Designing a minibinder against a gamma-glutamylcyclotransferase AIG2-like protein

The target is a bacterial protein with a gamma-glutamylcyclotransferase AIG2-like domain. The binding site is mostly loops, along with a short helical stretch.

Target sequence: MQRLFVYGSLGPGRPNEHLMQKIGGQWQAASLRGRLLEKGWGAGMGFPGLAIDADGEEIHGHVFVSDRLAEHWPALDEFEGSEYRRVATRVTLADGAQVDAYVYALRD

Starting binder, 86 residues: GEEEVVRKIVDVLIESGKVPESKFPAARKQARELVRRLMRRNPELDLEDLRAIEKEVAHAAGKYMGFSAEEAERLRRRLAEALGSN

Predicted starting complex, target first:
Amino acid sequence: MQRLFVYGSLGPGRPNEHLMQKIGGQWQAASLRGRLLEKGWGAGMGFPGLAIDADGEEIHGHVFVSDRLAEHWPALDEFEGSEYRRVATRVTLADGAQVDAYVYALRD
Amino acid sequence: GEEEVVRKIVDVLIESGKVPESKFPAARKQARELVRRLMRRNPELDLEDLRAIEKEVAHAAGKYMGFSAEEAERLRRRLAEALGSN
């Protein structure tokens, strides 16, 4: 899968965007349904964590699209750390199209 | 016990000079949650548990607190000294 939904520090203009710049790709505005929780080390630091929830709120972010993601998943998994797991989900692009993407969501 | 380990984690973060005072309560809360989680599985934190603490705290520092890779590794080593995991 060549897409990662980003809602936190990896995003455009955010402190860790440089990690995505090293991979190289394109950003598309997108959203998914979920809840942003004040849980984990990001809580109180301005970086709430995501729980995917079809009945939740609309969470706005970006999809990073790149053929090079396949070779970088281990590095991204390491960056996100043990509080997160990479899960496949569907996200909605700005034009309303739904696409498959990975996202890092809080572990249960 | 739990409070001693939590205090050592927070003290090392404070010593780094990179965590603003306004974030100390959040850091303390997360350190306590980490220590409690490990102690629920192993009430006497062994060497592997101490190393897990060091890794998780250093990772969080890099991800959320603006530490470079070198600064995060220095933090991990300082924490290893404080916890006695060498």

All structures and binding effects here are computed predictions, not laboratory measurements.

The binder meets the target mainly through its second and third helices. Each round mutates the baseline, the best binder so far, and is compared with it. Contact partners are target residues unless stated otherwise.

Problem 1. Binder Lys23, in helix 2, hydrogen-bonds to the target's Gly44 backbone and packs against Met45. What's the predicted binding verdict on Lys23Leu?

Solution. Favorable: stronger predicted binding. Leu23 loses the hydrogen bond but keeps Met45, which binder Ala26 and Met65 now also contact. A nonpolar side chain probably suits this greasy methionine better. This becomes the baseline.

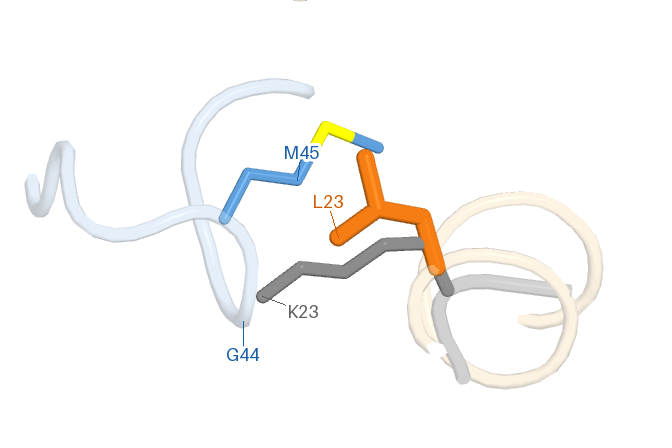
Lys23Leu near target Gly44 and Met45, with the old side chain gray, the new one orange and target residues blue. Only one of the repeated predictions is pictured each time, with dashes for its possible hydrogen bonds; the discussion ignores those that don't recur across predictions.

Problem 2. In helix 3, binder Glu56 hydrogen-bonds to and packs against target Trp41. Binder Lys63 contacts Asn16 and Phe79 and forms a salt bridge with Glu80. Could Glu56Phe with Lys63Ser give a tighter hold?

Solution. No, a much looser hold is predicted, with no reliable binding pose. Phenylalanine cannot make that hydrogen bond, nor serine the salt bridge, so either may be responsible.

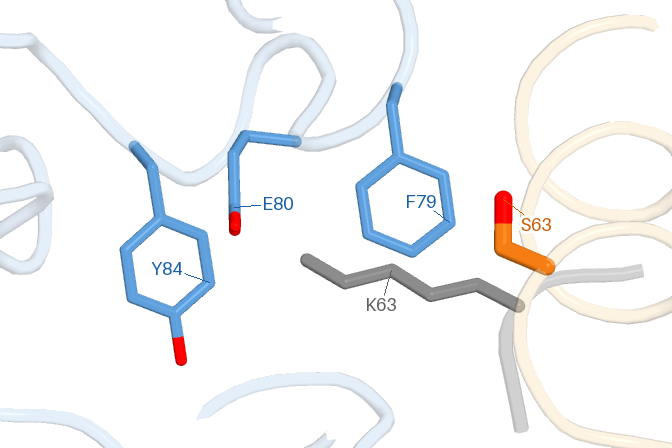
Lys63Ser near target Phe79, Glu80 and Tyr84, with the designs superimposed.

Problem 3. Binder Ala26, in helix 2, rests against target Gly44 and Met45. What happens to binding in the Ala26Ser variant?

Solution. It is predicted to go down. Ser26 only grazes Gly44, and binder Lys63 loses its backbone bond to Asn16, although binder Glu56 gains a hydrogen bond to Ser82. The lost packing may be the cost in this baseline.

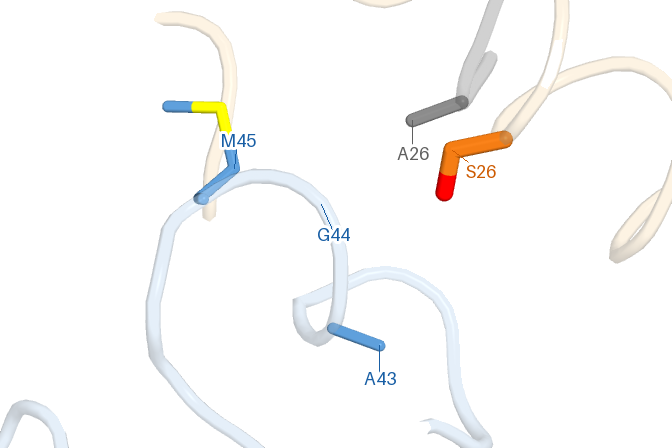
Ala26Ser near target Ala43, Gly44 and Met45.

Problem 4. Binder Met39, in helix 2, makes no lasting target contact. Is Met39Lys a favorable change?

Solution. No, it is predicted to be unfavorable. Lys39 makes no lasting contact either. Binder Ala26 loses its packing while binder Glu56 gains the Ser82 bond, but local contacts do not explain this shift.

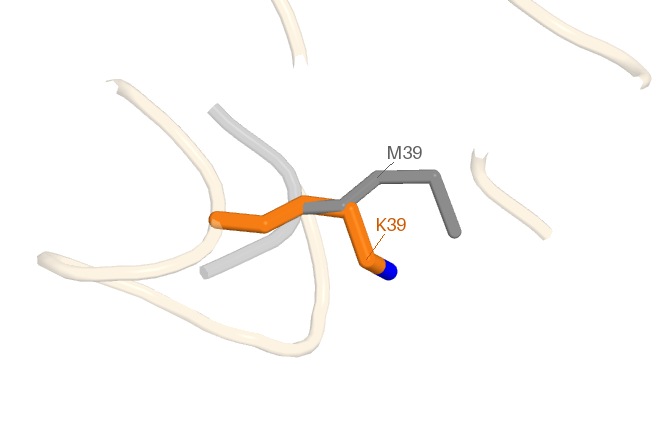
Met39Lys, with no target residue close enough to draw.

Problem 5. Binder Lys63 pairs with target Glu80, and neighboring Tyr64 packs against target Trp41, Gly42 and Phe47. Up, down, or flat: binding after Lys63His with Tyr64Gln?

Solution. Sharply down in the prediction, and no dependable pose emerges. Histidine is shorter than lysine and mostly uncharged, while glutamine lacks an aromatic ring. Either loss could matter.

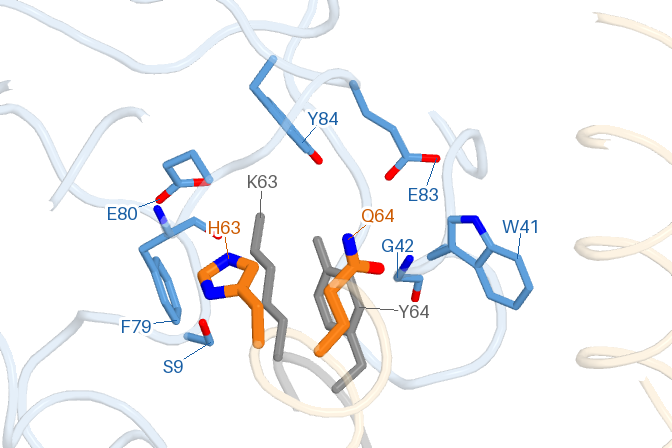
Lys63His and Tyr64Gln near target Trp41, Phe79 and Glu80, with the designs superimposed.

Problem 6. Binder Glu56 and Tyr64 both touch target Trp41, and Glu56 lies near the like-charged Glu83. What's the verdict on Glu56Lys with Tyr64His?

Solution. Unfavorable: far weaker predicted binding, with no convincing pose. Lysine might complement Glu83, but it cannot accept a hydrogen bond from Trp41, and histidine offers a smaller, more polar ring. Their effects cannot be separated.

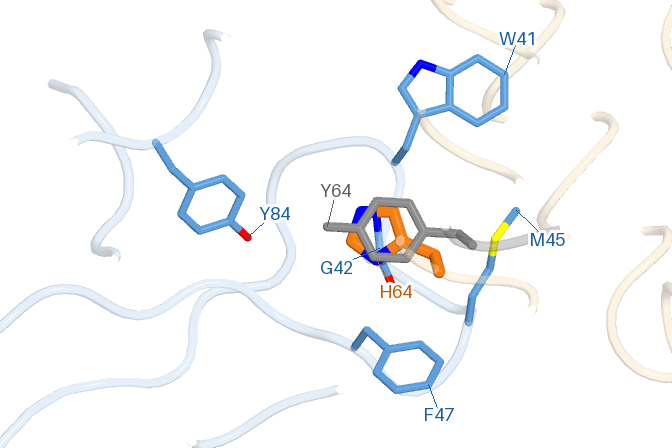
Tyr64His near target Trp41, Gly42, Met45 and Phe47.

Problem 7. Binder Ala26 lies against target Gly44 and Met45, and binder Lys63 against Phe79 and Glu80. Could Ala26Tyr with Lys63Tyr tighten the hold?

Solution. No, the modelled hold is far looser and the pose uncertain. One ring may crowd the target loop, while the other removes the charge facing Glu80.

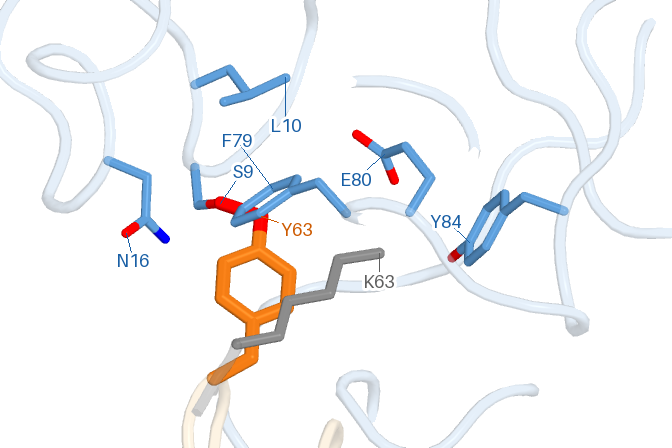
Lys63Tyr near target Asn16, Phe79 and Glu80.

Problem 8. Binder Gln30, in helix 2, hydrogen-bonds to the target's Gly40 backbone. Like binder Tyr64, it packs against Trp41. What happens with Gln30Leu and Tyr64Ser?

Solution. Predicted binding falls steeply, leaving no trustworthy pose. Leucine's side chain cannot hydrogen-bond and serine covers little surface, so both plausibly loosen the grip around Trp41.

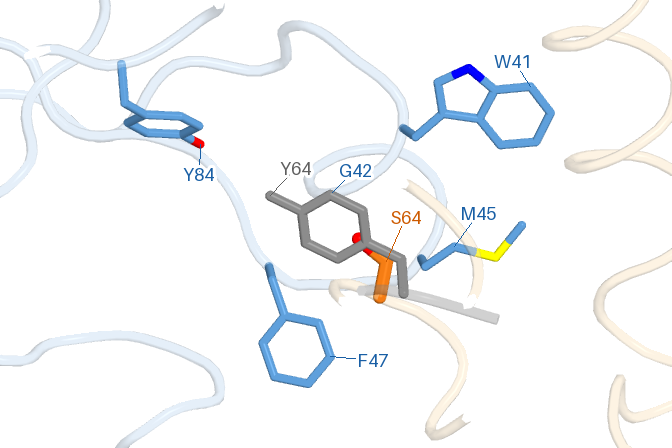
Tyr64Ser near target Trp41, Gly42, Met45 and Phe47.

Problem 9. Binder Ala26 presents just a methyl group to target Gly44 and Met45. Is Ala26Leu favorable?

Solution. No, it is predicted to be highly unfavorable. Leu26 keeps both contacts and adds Ala43, so lost packing is not the explanation. Its bulk may fit poorly so close to the loop.

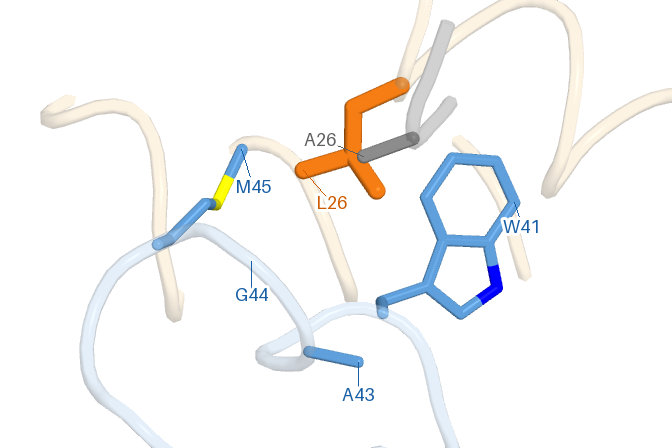
Ala26Leu near target Trp41, Ala43, Gly44 and Met45.

Problem 10. In helix 2, binder Leu34 just brushes target Trp41, and binder Arg37 has no persistent partner. Up, down, or flat after Leu34Ala with Arg37Tyr?

Solution. Up, by prediction. Tyr37 packs against target Arg107 and Asp108, and Ala34 grazes Arg107. Binder Glu56 gains a salt bridge to Arg107 and the Ser82 bond, and binder Tyr64 reaches Met45. Binder Ala26 loses its packing, and binder Lys63 its Asn16 bond. Less bulk and less positive charge may together accommodate Arg107. Both mutations enter the baseline.

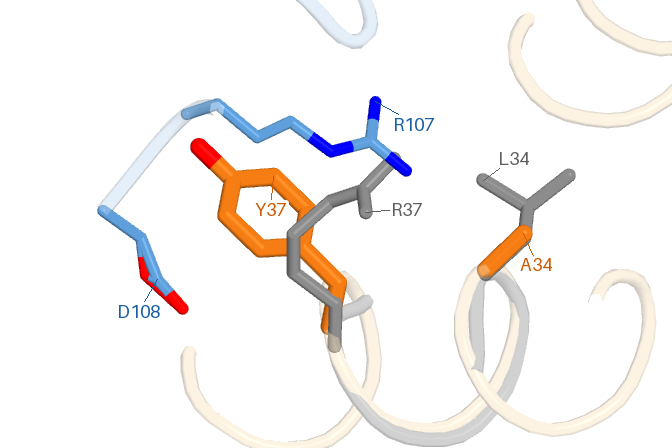
Leu34Ala and Arg37Tyr near target Arg107 and Asp108, with the designs superimposed.

Problem 11. Binder Ala27, in helix 2, lightly touches target Trp41, while binder Lys63 still pairs with Glu80. What's the verdict on Ala27Val with Lys63Asp?

Solution. Unfavorable: much weaker computed binding and no reliable pose. Aspartate would repel Glu80, though valine, which suits helices poorly, may contribute.

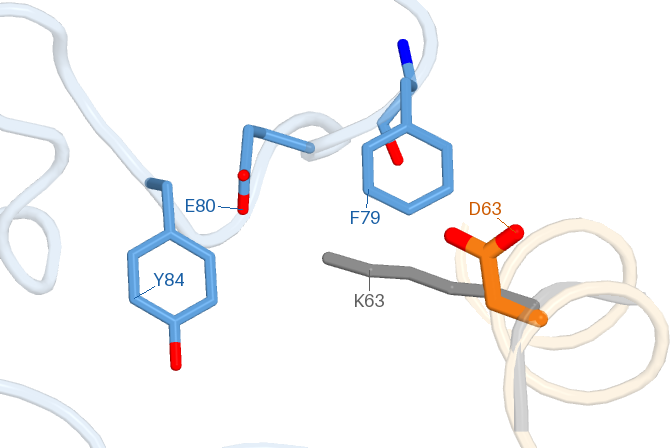
Lys63Asp near target Phe79, Glu80 and Tyr84, with the designs superimposed.

Problem 12. Binder Ala27 grazes target Trp41, and binder Tyr37 lies against Arg107 and Asp108. Could Ala27Met with Tyr37Met tighten the hold?

Solution. No, a far looser hold is expected. Met27 packs against Trp41, but Met37 finds no steady partner, and binder Glu56 loses its salt bridge. Binder His59 trades a hydrogen bond to the Glu78 backbone for packing against Phe79. Losing the grip on Arg107 may outweigh the gains.

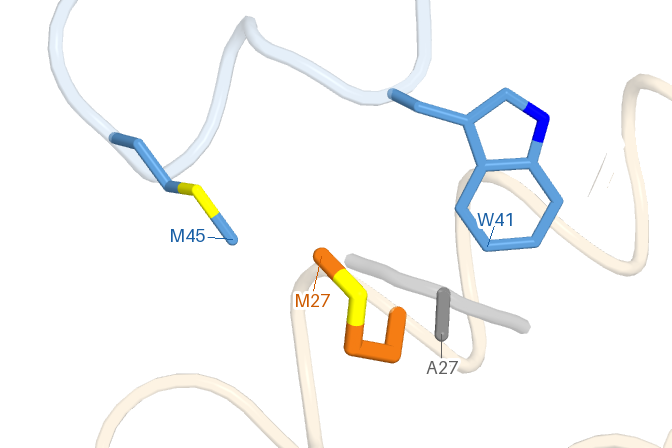
Ala27Met near target Trp41 and Met45.

Problem 13. Binder Glu56 engages target Trp41, Ser82 and Arg107, and binder Ala60, one helical turn along, packs against Trp41. What happens with Glu56Gly and Ala60Met?

Solution. Binding likely drops a long way, and the model settles on no clear pose. Glycine removes the polar links and can destabilize a helix, while methionine may crowd Trp41.

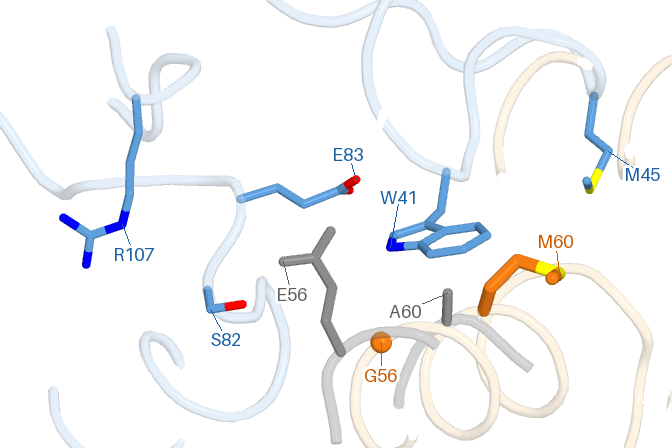
Glu56Gly and Ala60Met near target Trp41, Ser82 and Arg107.

Problem 14. Binder Ala27 skims target Trp41, to which binder Glu56 hydrogen-bonds. Is Ala27Ile with Glu56Tyr favorable?

Solution. No, it is computed to be very unfavorable, without a credible pose. Tyrosine cannot replace the salt bridge to Arg107, and isoleucine's own effect is unknown.

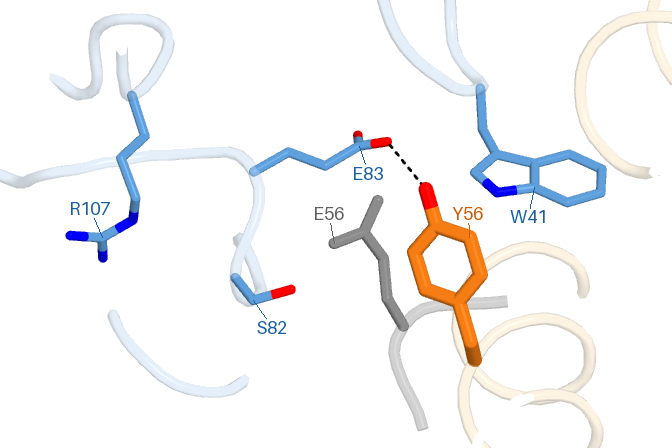
Glu56Tyr near target Trp41, Ser82, Glu83 and Arg107.

Problem 15. Binder Glu56 bonds to target Trp41, Ser82 and Arg107 but sits near the negative Glu83. Up, down, or flat after Glu56Ala?

Solution. Far down in the model, with no dependable pose. This single mutation isolates position 56. Since alanine suits helices, the loss probably reflects the missing glutamate contacts, which appear to outweigh any repulsion from Glu83.

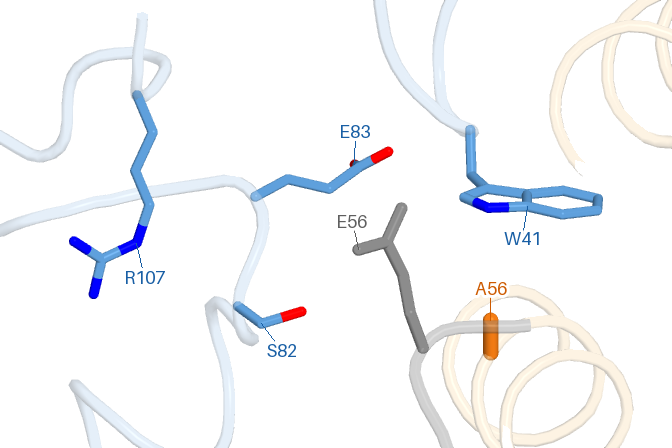
Glu56Ala near target Trp41, Ser82, Glu83 and Arg107.

Problem 16. Binder Gln30 hydrogen-bonds to the target's Gly40 backbone, and binder Glu56 links Trp41, Ser82 and Arg107. What's the verdict on Gln30Phe with Glu56Asp?

Solution. Unfavorable: far weaker predicted binding, and the pose is unresolved. Aspartate keeps the charge but may be too short, while phenylalanine gives up the Gly40 bond. Neither can be singled out.

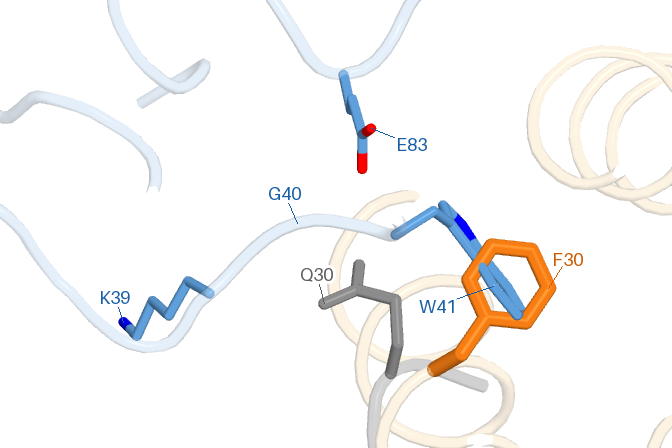
Gln30Phe near target Lys39, Gly40 and Trp41, with the designs superimposed.

Problem 17. Binder Ala26 now only grazes target Gly44, as binder Ala27 does Trp41. Could Ala26Ser with Ala27Leu tighten the hold?

Solution. Yes, a tighter hold is predicted. Leu27 packs against Trp41, while Ser26 still just brushes Gly44. Added nonpolar contact is the likely gain, although leucine is not tested alone. Serine, costly in round 3, may be tolerated because position 26 has little packing left to lose. Both join the baseline.

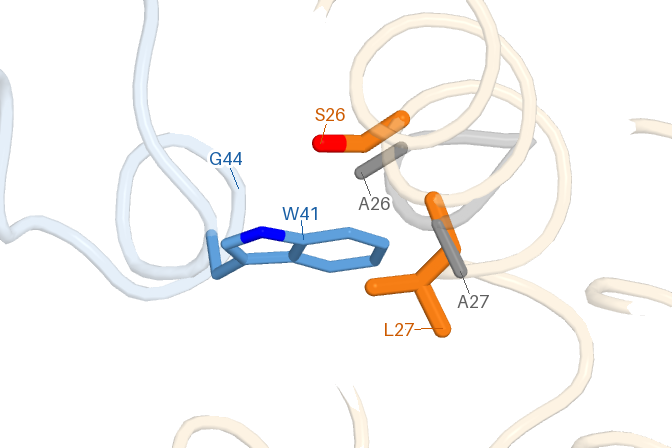
Ala26Ser and Ala27Leu near target Trp41 and Gly44.

Problem 18. Binder Ser26 lightly touches target Gly44, and binder Lys29, in the same helix, hydrogen-bonds to the Glu38 backbone. What happens with Ser26Asn and Lys29His?

Solution. Predicted binding goes down sharply. Asn26 gains a hydrogen bond to the Ala43 backbone, but His29 has no lasting contact. Histidine's shorter reach, crowding at position 26, or both may be responsible.

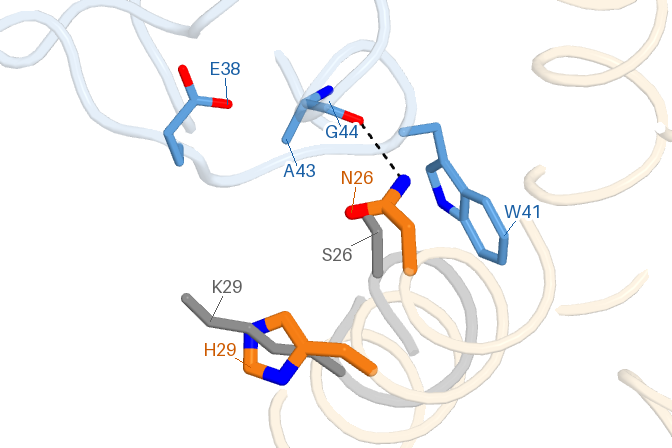
Ser26Asn and Lys29His near target Glu38, Ala43 and Gly44.

The best design is the round 17 baseline, carrying Lys23Leu, Ala26Ser, Ala27Leu, Leu34Ala and Arg37Tyr. It is predicted to bind far better than the starting binder, with a confidently modelled interface.

Final binder: GEEEVVRKIVDVLIESGKVPESLFPSLRKQAREAVRYLMRRNPELDLEDLRAIEKEVAHAAGKYMGFSAEEAERLRRRLAEALGSN

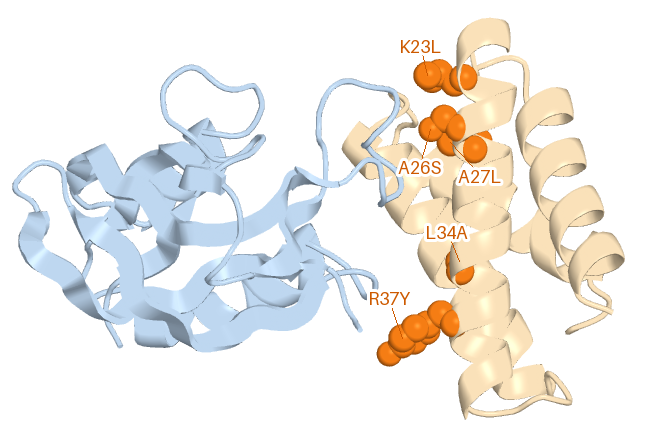
The final complex, with the target pale blue, the binder pale orange and side chains that differ from the start as orange spheres.

The predictions favor a binder that surrounds target Trp41, here with Leu27, Gln30, Glu56, Val57, Ala60 and Tyr64, and covers target Met45 with nonpolar groups such as Leu23. Glutamate at binder position 56 has the clearest support, linking target Trp41, Ser82 and Arg107. Tyr37, together with a small residue at 34, extends the interface to target Arg107 and Asp108.

The models also favor keeping binder Lys63 opposite target Glu80, the ring of binder Tyr64, and the hydrogen bonds from binder Lys29 and Gln30 to the target backbone, although these residues are only ever changed in pairs of mutations. They argue against bulk at binder position 26, removing the carboxylate at 56, and assuming that an extra contact, or a change away from the interface, is harmless.